A tryptophan sits in a loop of the target, a DUF3304 domain-containing protein from Herbaspirillum, on a surface that also offers short strands and a run of glycines. The binder is a nanobody, and each step applies one or more mutations to the running best. Nothing here is measured: the structures are predictions, and every statement about binding is inferred from them.

Target sequence: MEYIIKMSGKSLLHMLLLSLLIMLGGCEEKEAPELGMELVGYNHTAFGISDFDVTVIPGKRAAGGYIAAGQGGGGYICCISVPKNWRAGLMANVNVRTVNGAGEPVERSWSVPVPQYTSEQAGHLSVHFLRDGQVKVFATNLALWHPDYPLKGPEAELKPGSN

Starting nanobody: QVQLQESGGGLVQAGGSLRLTCALSERNYRIFHLGWFRQPPGKEREFVASLSVSRGYTHYTDSVKGRFTISRDNAENTLYLQMNSLKTEDTAVYYCAAEVFRRGGGSQLYGYWGQGTQVTVSS

Predicted structure:
Amino acid sequence: MEYIIKMSGKSLLHMLLLSLLIMLGGCEEKEAPELGMELVGYNHTAFGISDFDVTVIPGKRAAGGYIAAGQGGGGYICCISVPKNWRAGLMANVNVRTVNGAGEPVERSWSVPVPQYTSEQAGHLSVHFLRDGQVKVFATNLALWHPDYPLKGPEAELKPGSN
Amino acid sequence: QVQLQESGGGLVQAGGSLRLTCALSERNYRIFHLGWFRQPPGKEREFVASLSVSRGYTHYTDSVKGRFTISRDNAENTLYLQMNSLKTEDTAVYYCAAEVFRRGGGSQLYGYWGQGTQVTVSS
């Protein structure tokens, strides 16, 4: 190596070695704790979603694939990153590519809050594309049909892929 | 295409035990969540227990905590509900449920239900 300049003084060498040790220790402790989890999309709308992506931690975008109208899925198992420790004001940026009623491609974007979670409660990130055009996200370990799932009532209905 | 088949229901005295089994008919899916629900006579279907397959989390309704255990045998593609210390209020038709991703061509998430198995707990 050697883009560090050739400062060959004895004191300078000790500073460089100490700086490297501090930088290595600092780097080891610099990373904010994160959770990696599955990203799962739910399409409550009447139109197919060609693909979507979500970012919670800046620079750590995760992408989902196609979701048919009224269906869940389109998520890849791994991974979206979220902070291990939730904080007030945490936002998710969600982008979608879909079609309008005339069959023309459109893109839409949202910035939405991520409701409070603990690391034990966060099993996956659910992204809901609602019939009224809103988006909601949840970090949860609950299935959609769980009675304590944060989205409830008629708003939570999907078209069935049931028996 | 995925079919769920419950078995192991029947008549049992209060304080007894039963083990319900749910067999999934296909392996060409990746399972996301598994669960048990029940429908008591004259009531709506209610949640009993669930298993998040990827992380192994389990959840139970309060009335069955400590008495019922949900578990899975991946080699047999089978979900279980061990029911101990049964009470007359546990009488219901029990349903298994699955959320799955279908493999190949678009990873769609689908929900499936079994046809149910009757559990009757006599006093």

Residues are numbered sequentially along each chain, not by an antibody scheme.

## Step 1: p.Phe32Tyr

This mutation adds a hydroxyl to Phe32 in the nanobody's CDR1. The starting design cannot be placed reliably on the target, so the old ring has no known partners.

Relative to the start, the variant is predicted to reduce binding. Its placement is just as uncertain, so contacts cannot explain the loss. The start remains the running best.

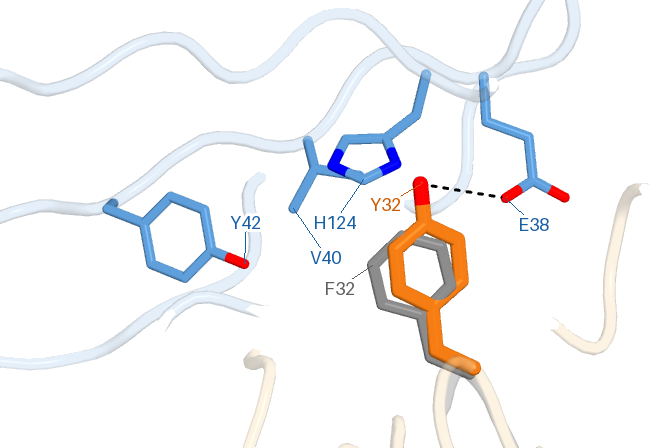
Close-up of p.Phe32Tyr with target Glu38, Val40, Tyr42 and His124, showing the old side chain in gray, the new one in orange and target residues in blue. Dashes in these pictures mark polar contacts in a single prediction; only those that persist from model to model count as bonds in the text.

## Step 2: p.His33Leu

Next door in CDR1, polar His33, whose contacts are also unknown, becomes a hydrophobic leucine.

On a quick pass, this seems to hurt predicted binding. Again no trustworthy complex emerges to show why, and His33 stays.

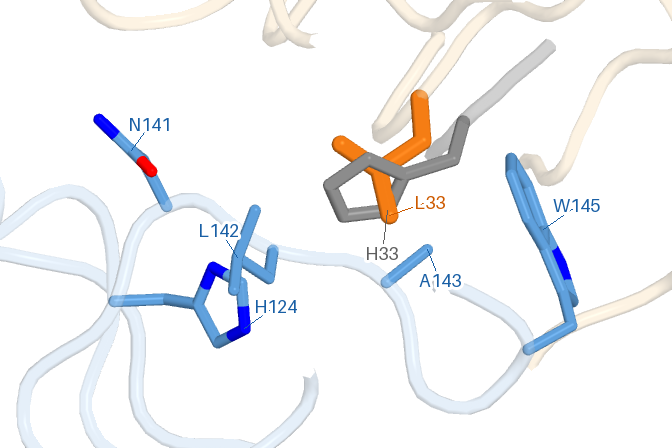
Close-up of p.His33Leu with target His124, Asn141, Leu142, Ala143 and Trp145.

## Step 3: p.Ser107Leu

In CDR3, small, polar Ser107 becomes leucine. The serine has no dependable contacts to compare against.

The computed verdict is strongly stabilizing for binding. The nanobody now takes a defined position, with Leu107 resting on target Gly74 and hydrogen bonding to it, backbone to backbone. Glycines leave their main chain exposed, and a leucine can cover that flat surface. Since serine has the same backbone groups, the gain probably comes from packing or a more favorable loop shape. The mutation is carried forward.

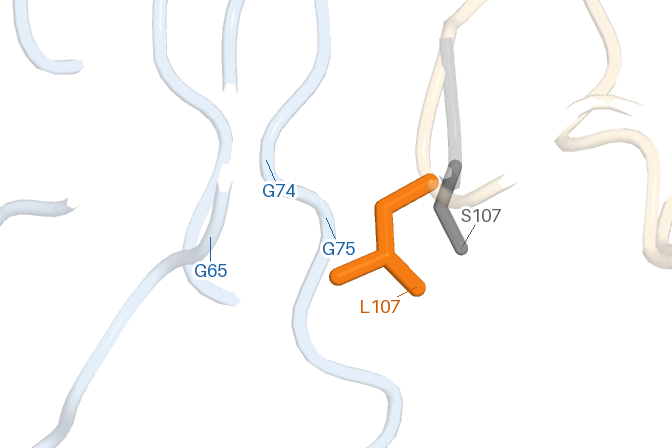
Close-up of p.Ser107Leu with target Gly65, Gly74 and Gly75.

## Step 4: p.Ser52Tyr

Ser52 in CDR2, which only grazes target Asn141, is replaced by tyrosine.

With this mutation included, the binder is expected to outbind the running best by a wide margin. Tyr52 lies against target Gly123, His124 and Asn141 and hydrogen bonds to Glu38 and the Gly123 backbone. The nanobody's His33 also gains a hydrogen bond to target His124, and its Leu107 settles onto Gly75. A long ring with a polar tip seems to fill space that serine leaves empty. Tyr52 joins Leu107 in the running best.

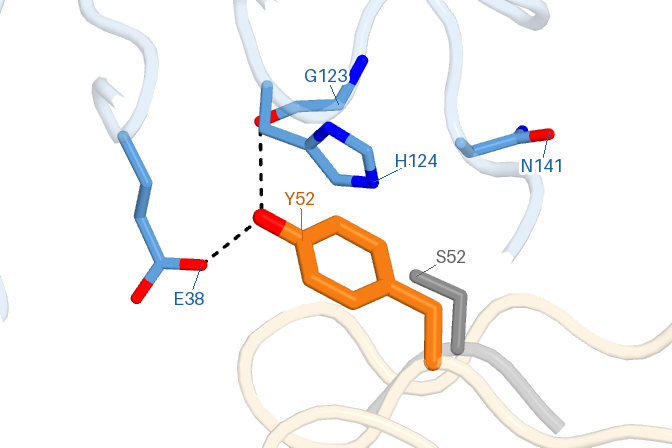
Close-up of p.Ser52Tyr with target Glu38, Gly123, His124 and Asn141.

## Step 5: p.Arg30Val

Arg30 in CDR1 forms a salt bridge with target Glu38 and both stacks against and hydrogen bonds to Tyr76. Here it becomes valine.

What this variant does to predicted binding is reduce it. Val30 still touches Tyr76 but cannot make the polar interactions, and the nanobody's Leu107 loses a backbone hydrogen bond with target Gly75. The nanobody's Arg55 takes up a salt bridge with Glu38, while its Phe32 and Phe101 meet Tyr76, apparently without making up the difference. Arg30 stays.

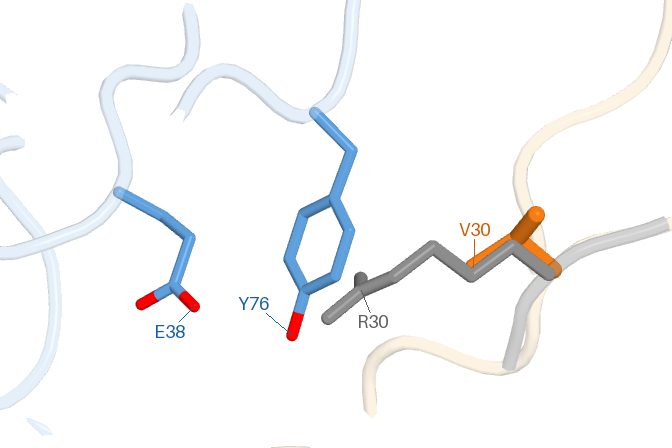
Close-up of p.Arg30Val with target Glu38 and Tyr76.

## Step 6: p.Tyr57Asp and p.Tyr110Glu

Two tyrosines become acidic together. Tyr57 in CDR2 leans on target Asn141, and Tyr110 in CDR3 just brushes Gln71.

At first look, the pair seems to help predicted binding. Asp57 stays against Asn141 and adds a hydrogen bond, a natural pairing of carboxylate and amide, while Glu110 has no lasting partner. The nanobody's Arg55 trades a hydrogen bond to the target's Gly36 backbone for bonds to the Ser119 and Glu120 backbone, and its Gln108 lets go of the Tyr66 and Ala68 backbone. The polar network around CDR2 may account for the gain, but neither mutation is tested alone. Both are carried forward.

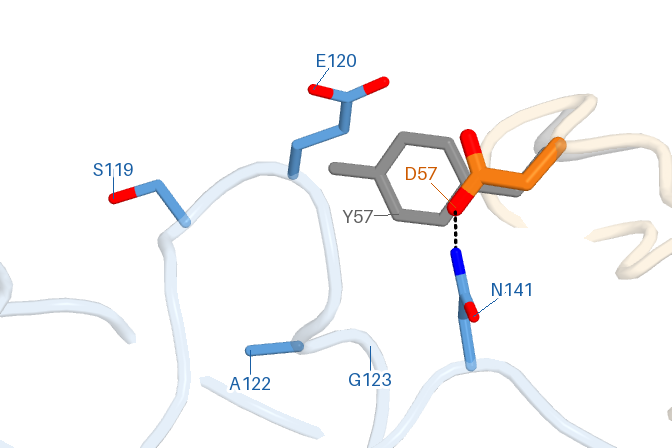
Close-up of p.Tyr57Asp with target Ser119, Glu120, Ala122, Gly123 and Asn141.

## Step 7: p.Ser54Phe

Ser54 in CDR2 hydrogen bonds to target Glu38. The mutation swaps its hydroxyl for a phenyl ring.

The prediction is neutral for binding. Phe54 gives up the hydrogen bond and instead presses against Glu38 and Cys78, which may be an even trade. The running best keeps Ser54.

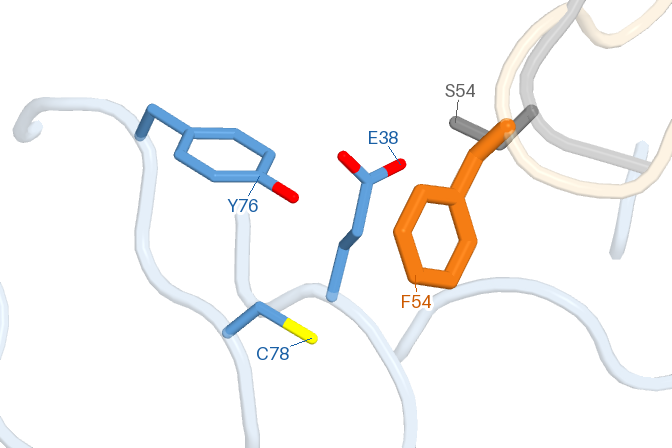
Close-up of p.Ser54Phe with target Glu38, Tyr76 and Cys78.

## Step 8: p.Phe32Met

In the running best, the nanobody's Phe32 sits against target Val40 and His124. It now becomes a flexible methionine.

With Met32, the binder is expected to track the running best closely. Methionine keeps both partners and reaches Tyr76. The nanobody's Arg30 adds a hydrogen bond to the Tyr76 backbone, and its Leu107 shifts its packing from target Gly75 to Tyr66. This patch seems to accept a nonpolar chain as readily as a ring. Phe32 is retained.

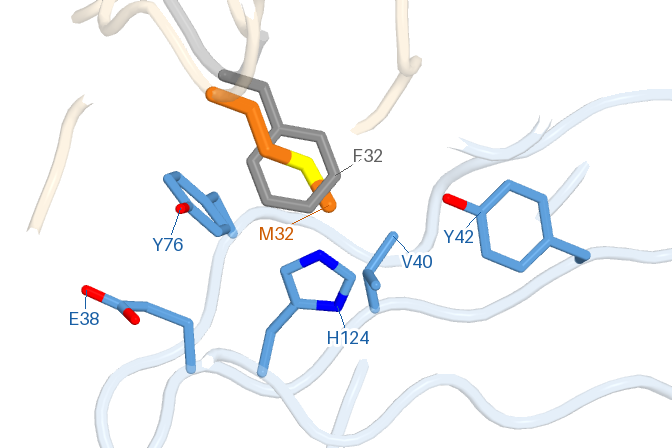
Close-up of p.Phe32Met with target Glu38, Val40, Tyr42, Tyr76 and His124.

## Step 9: p.Leu109Ile

Leu109 in CDR3 nestles against target Tyr42 and Gly72, with a backbone-to-backbone hydrogen bond to the glycine. Isoleucine moves the branch point of its side chain.

This does essentially nothing to predicted binding. Ile109 preserves those interactions and also touches Gly73, while the nanobody's Gln108 regains its bonds to the target's Tyr66 and Ala68 backbone. Either isomer appears to fit, and extra contacts need not mean a better design. Leu109 stays.

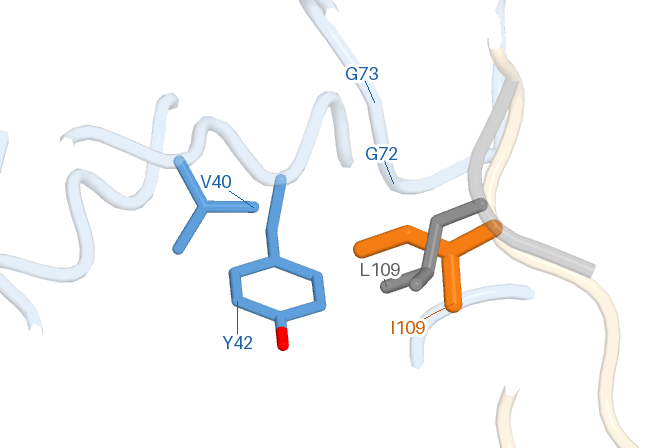
Close-up of p.Leu109Ile with target Val40, Tyr42, Gly72 and Gly73.

## Step 10: p.Tyr52Asn

The nanobody's Tyr52 contacts target Glu38, Gly123, His124 and Asn141, hydrogen bonding to Glu38 and the Gly123 backbone. It becomes the shorter asparagine.

A quick reading suggests that this badly hurts predicted binding. Asn52 manages only a hydrogen bond to the Asn141 backbone. The nanobody's Arg55 moves against Gly123, but its His33 loses the bond to His124. Polarity alone seems no substitute for tyrosine's reach and flat surface, and the mutation is dropped.

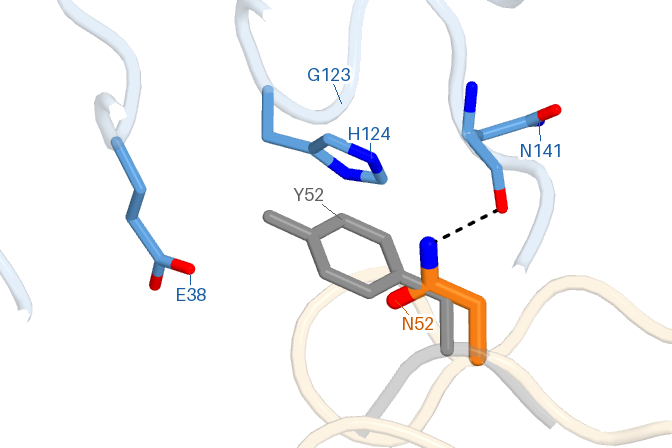
Close-up of p.Tyr52Asn with target Glu38, Gly123, His124 and Asn141.

## Step 11: p.Phe32Tyr and p.Tyr52Gly

The nanobody's Phe32, on target Val40 and His124, gains a hydroxyl. Its Tyr52, spanning Glu38, Gly123, His124 and Asn141, loses its whole side chain.

The modelled verdict is strongly destabilizing for binding. Tyr32 keeps its partners and adds Glu38, but Gly52 holds on to nothing. The bond from the nanobody's His33 to His124 disappears, and its Phe47 and Ser50 leave target Trp145. New contacts from its Ala97 to Trp145 and His59 to Asn141 do not compensate. Losing Tyr52 is a likely cause, given step 10, although Tyr32 fares poorly in step 1 and may contribute. Neither is kept.

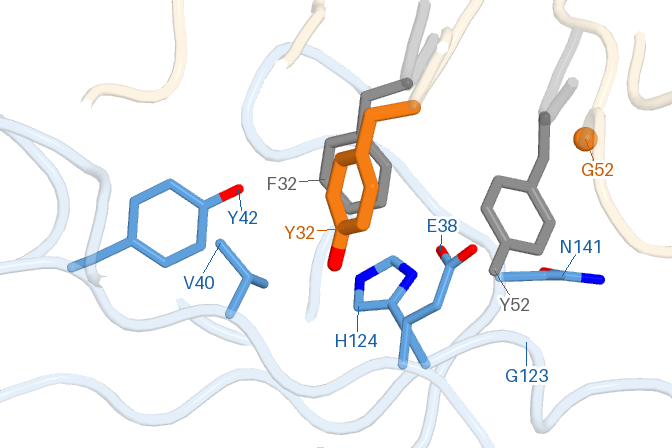
Close-up of p.Phe32Tyr and p.Tyr52Gly with target Glu38, Val40, Tyr42, Gly123, His124 and Asn141.

## Step 12: p.Tyr52Arg and p.Leu109Phe

Arginine replaces the nanobody's Tyr52 between target Glu38, Gly123, His124 and Asn141. Phenylalanine replaces its Leu109 against Tyr42 and Gly72.

With both included, the binder is predicted to fall far short of the running best. It no longer has a reliable position on the target. Arginine might have paired with Glu38, but there is no sign of such a rescue. Either the missing tyrosine or the bulk of Phe109 could be responsible, and both mutations are discarded.

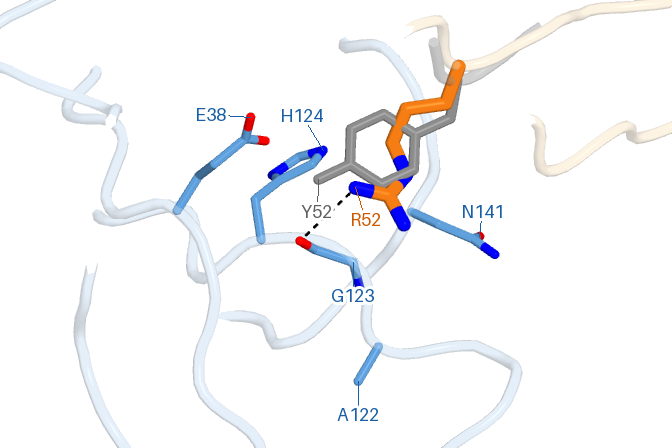
Close-up of p.Tyr52Arg with target Glu38, Ala122, Gly123, His124 and Asn141.

## Step 13: p.Phe32Leu

The nanobody's Phe32, still against target Val40 and His124, becomes the smaller leucine.

The effect on predicted binding is negligible. Leu32 touches only His124, while the nanobody's Phe101 slips off target Val40 and its Leu107 off Gly75. As with methionine, modest nonpolar cover appears sufficient here. The running best is unchanged.

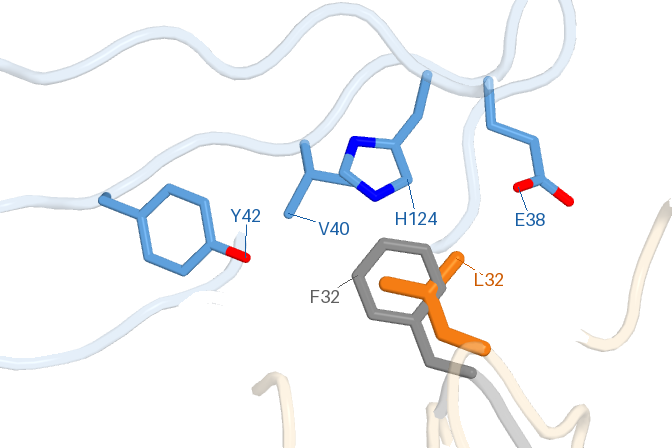
Close-up of p.Phe32Leu with target Glu38, Val40, Tyr42 and His124.

## Step 14: p.Arg55Val

Arg55 in CDR2 hydrogen bonds to the backbone of target Ser119, Glu120 and Ala122. It becomes valine.

On a quick pass, this appears to weaken predicted binding. Val55 makes no persistent contact, although the nanobody's His33 gains packing on target Trp145 and its Gln108 bonds to the Tyr66 and Ala68 backbone. Arginine's long chain and hydrogen-bond donors suit exposed loop carbonyls, and valine probably fails for lack of both. Arg55 stays.

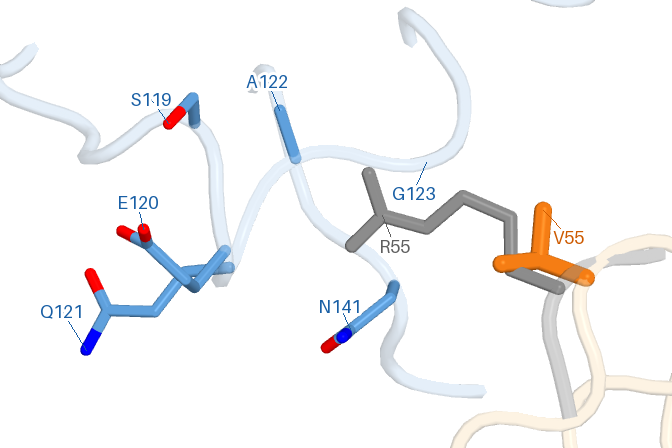
Close-up of p.Arg55Val with target Ser119, Glu120, Gln121, Ala122, Gly123 and Asn141.

## Step 15: p.Ser54Val

The nanobody's Ser54, hydrogen bonded to target Glu38, becomes a small, nonpolar valine.

The computed verdict is neutral for binding. Val54 only skims Glu38, the nanobody's Arg30 shifts its packing from target Tyr76 to Ile77, and its Leu107 loses the backbone bond with Gly75. Together with step 7, this suggests that the serine's hydrogen bond is dispensable. Ser54 is retained.

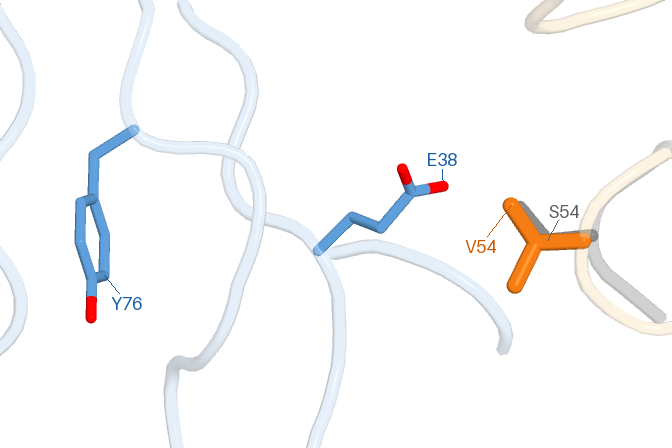
Close-up of p.Ser54Val with target Glu38 and Tyr76.

## What this target wants

The overall best is the design from step 6, carrying p.Ser52Tyr, p.Tyr57Asp, p.Ser107Leu and p.Tyr110Glu. It has a confidently modelled interface and is predicted to bind far better than the start.

Final nanobody: QVQLQESGGGLVQAGGSLRLTCALSERNYRIFHLGWFRQPPGKEREFVASLYVSRGDTHYTDSVKGRFTISRDNAENTLYLQMNSLKTEDTAVYYCAAEVFRRGGGLQLEGYWGQGTQVTVSS

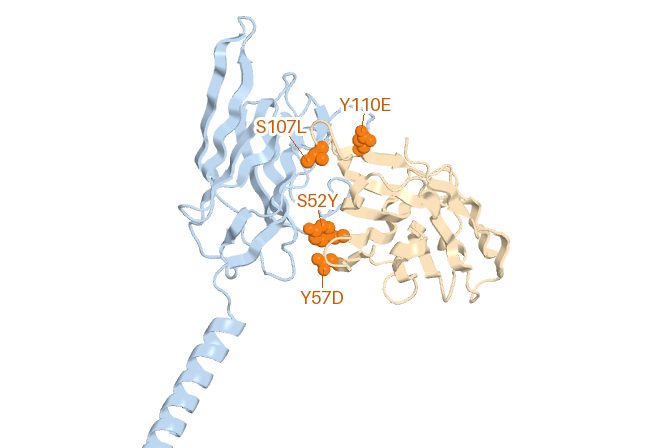
The whole final complex, with the target in pale blue, the binder in pale orange and side chains that differ from the start as orange spheres.

The predictions most clearly favor tyrosine at binder position 52, bridging target Glu38, Gly123, His124 and Asn141, and leucine at 107 against the glycine run. They prefer arginine to valine at 30, beside target Tyr76, and at 55, along the backbone from Ser119 to Ala122. Binder His33 bonds to target His124, and Asp57 suits Asn141, though its benefit cannot be separated from that of Glu110. Target Trp145 is cradled by the binder's framework residues Phe37 and Phe47, with Ser50 and Glu99, none of which is varied here.

There is more latitude at binder position 32 (phenylalanine, methionine or leucine), 54 (serine, phenylalanine or valine) and 109 (leucine or isoleucine). The predictions argue against shrinking Tyr52 or trading either arginine for a short hydrophobic residue and, more tentatively, against tyrosine at 32, leucine at 33, and arginine at 52 combined with phenylalanine at 109.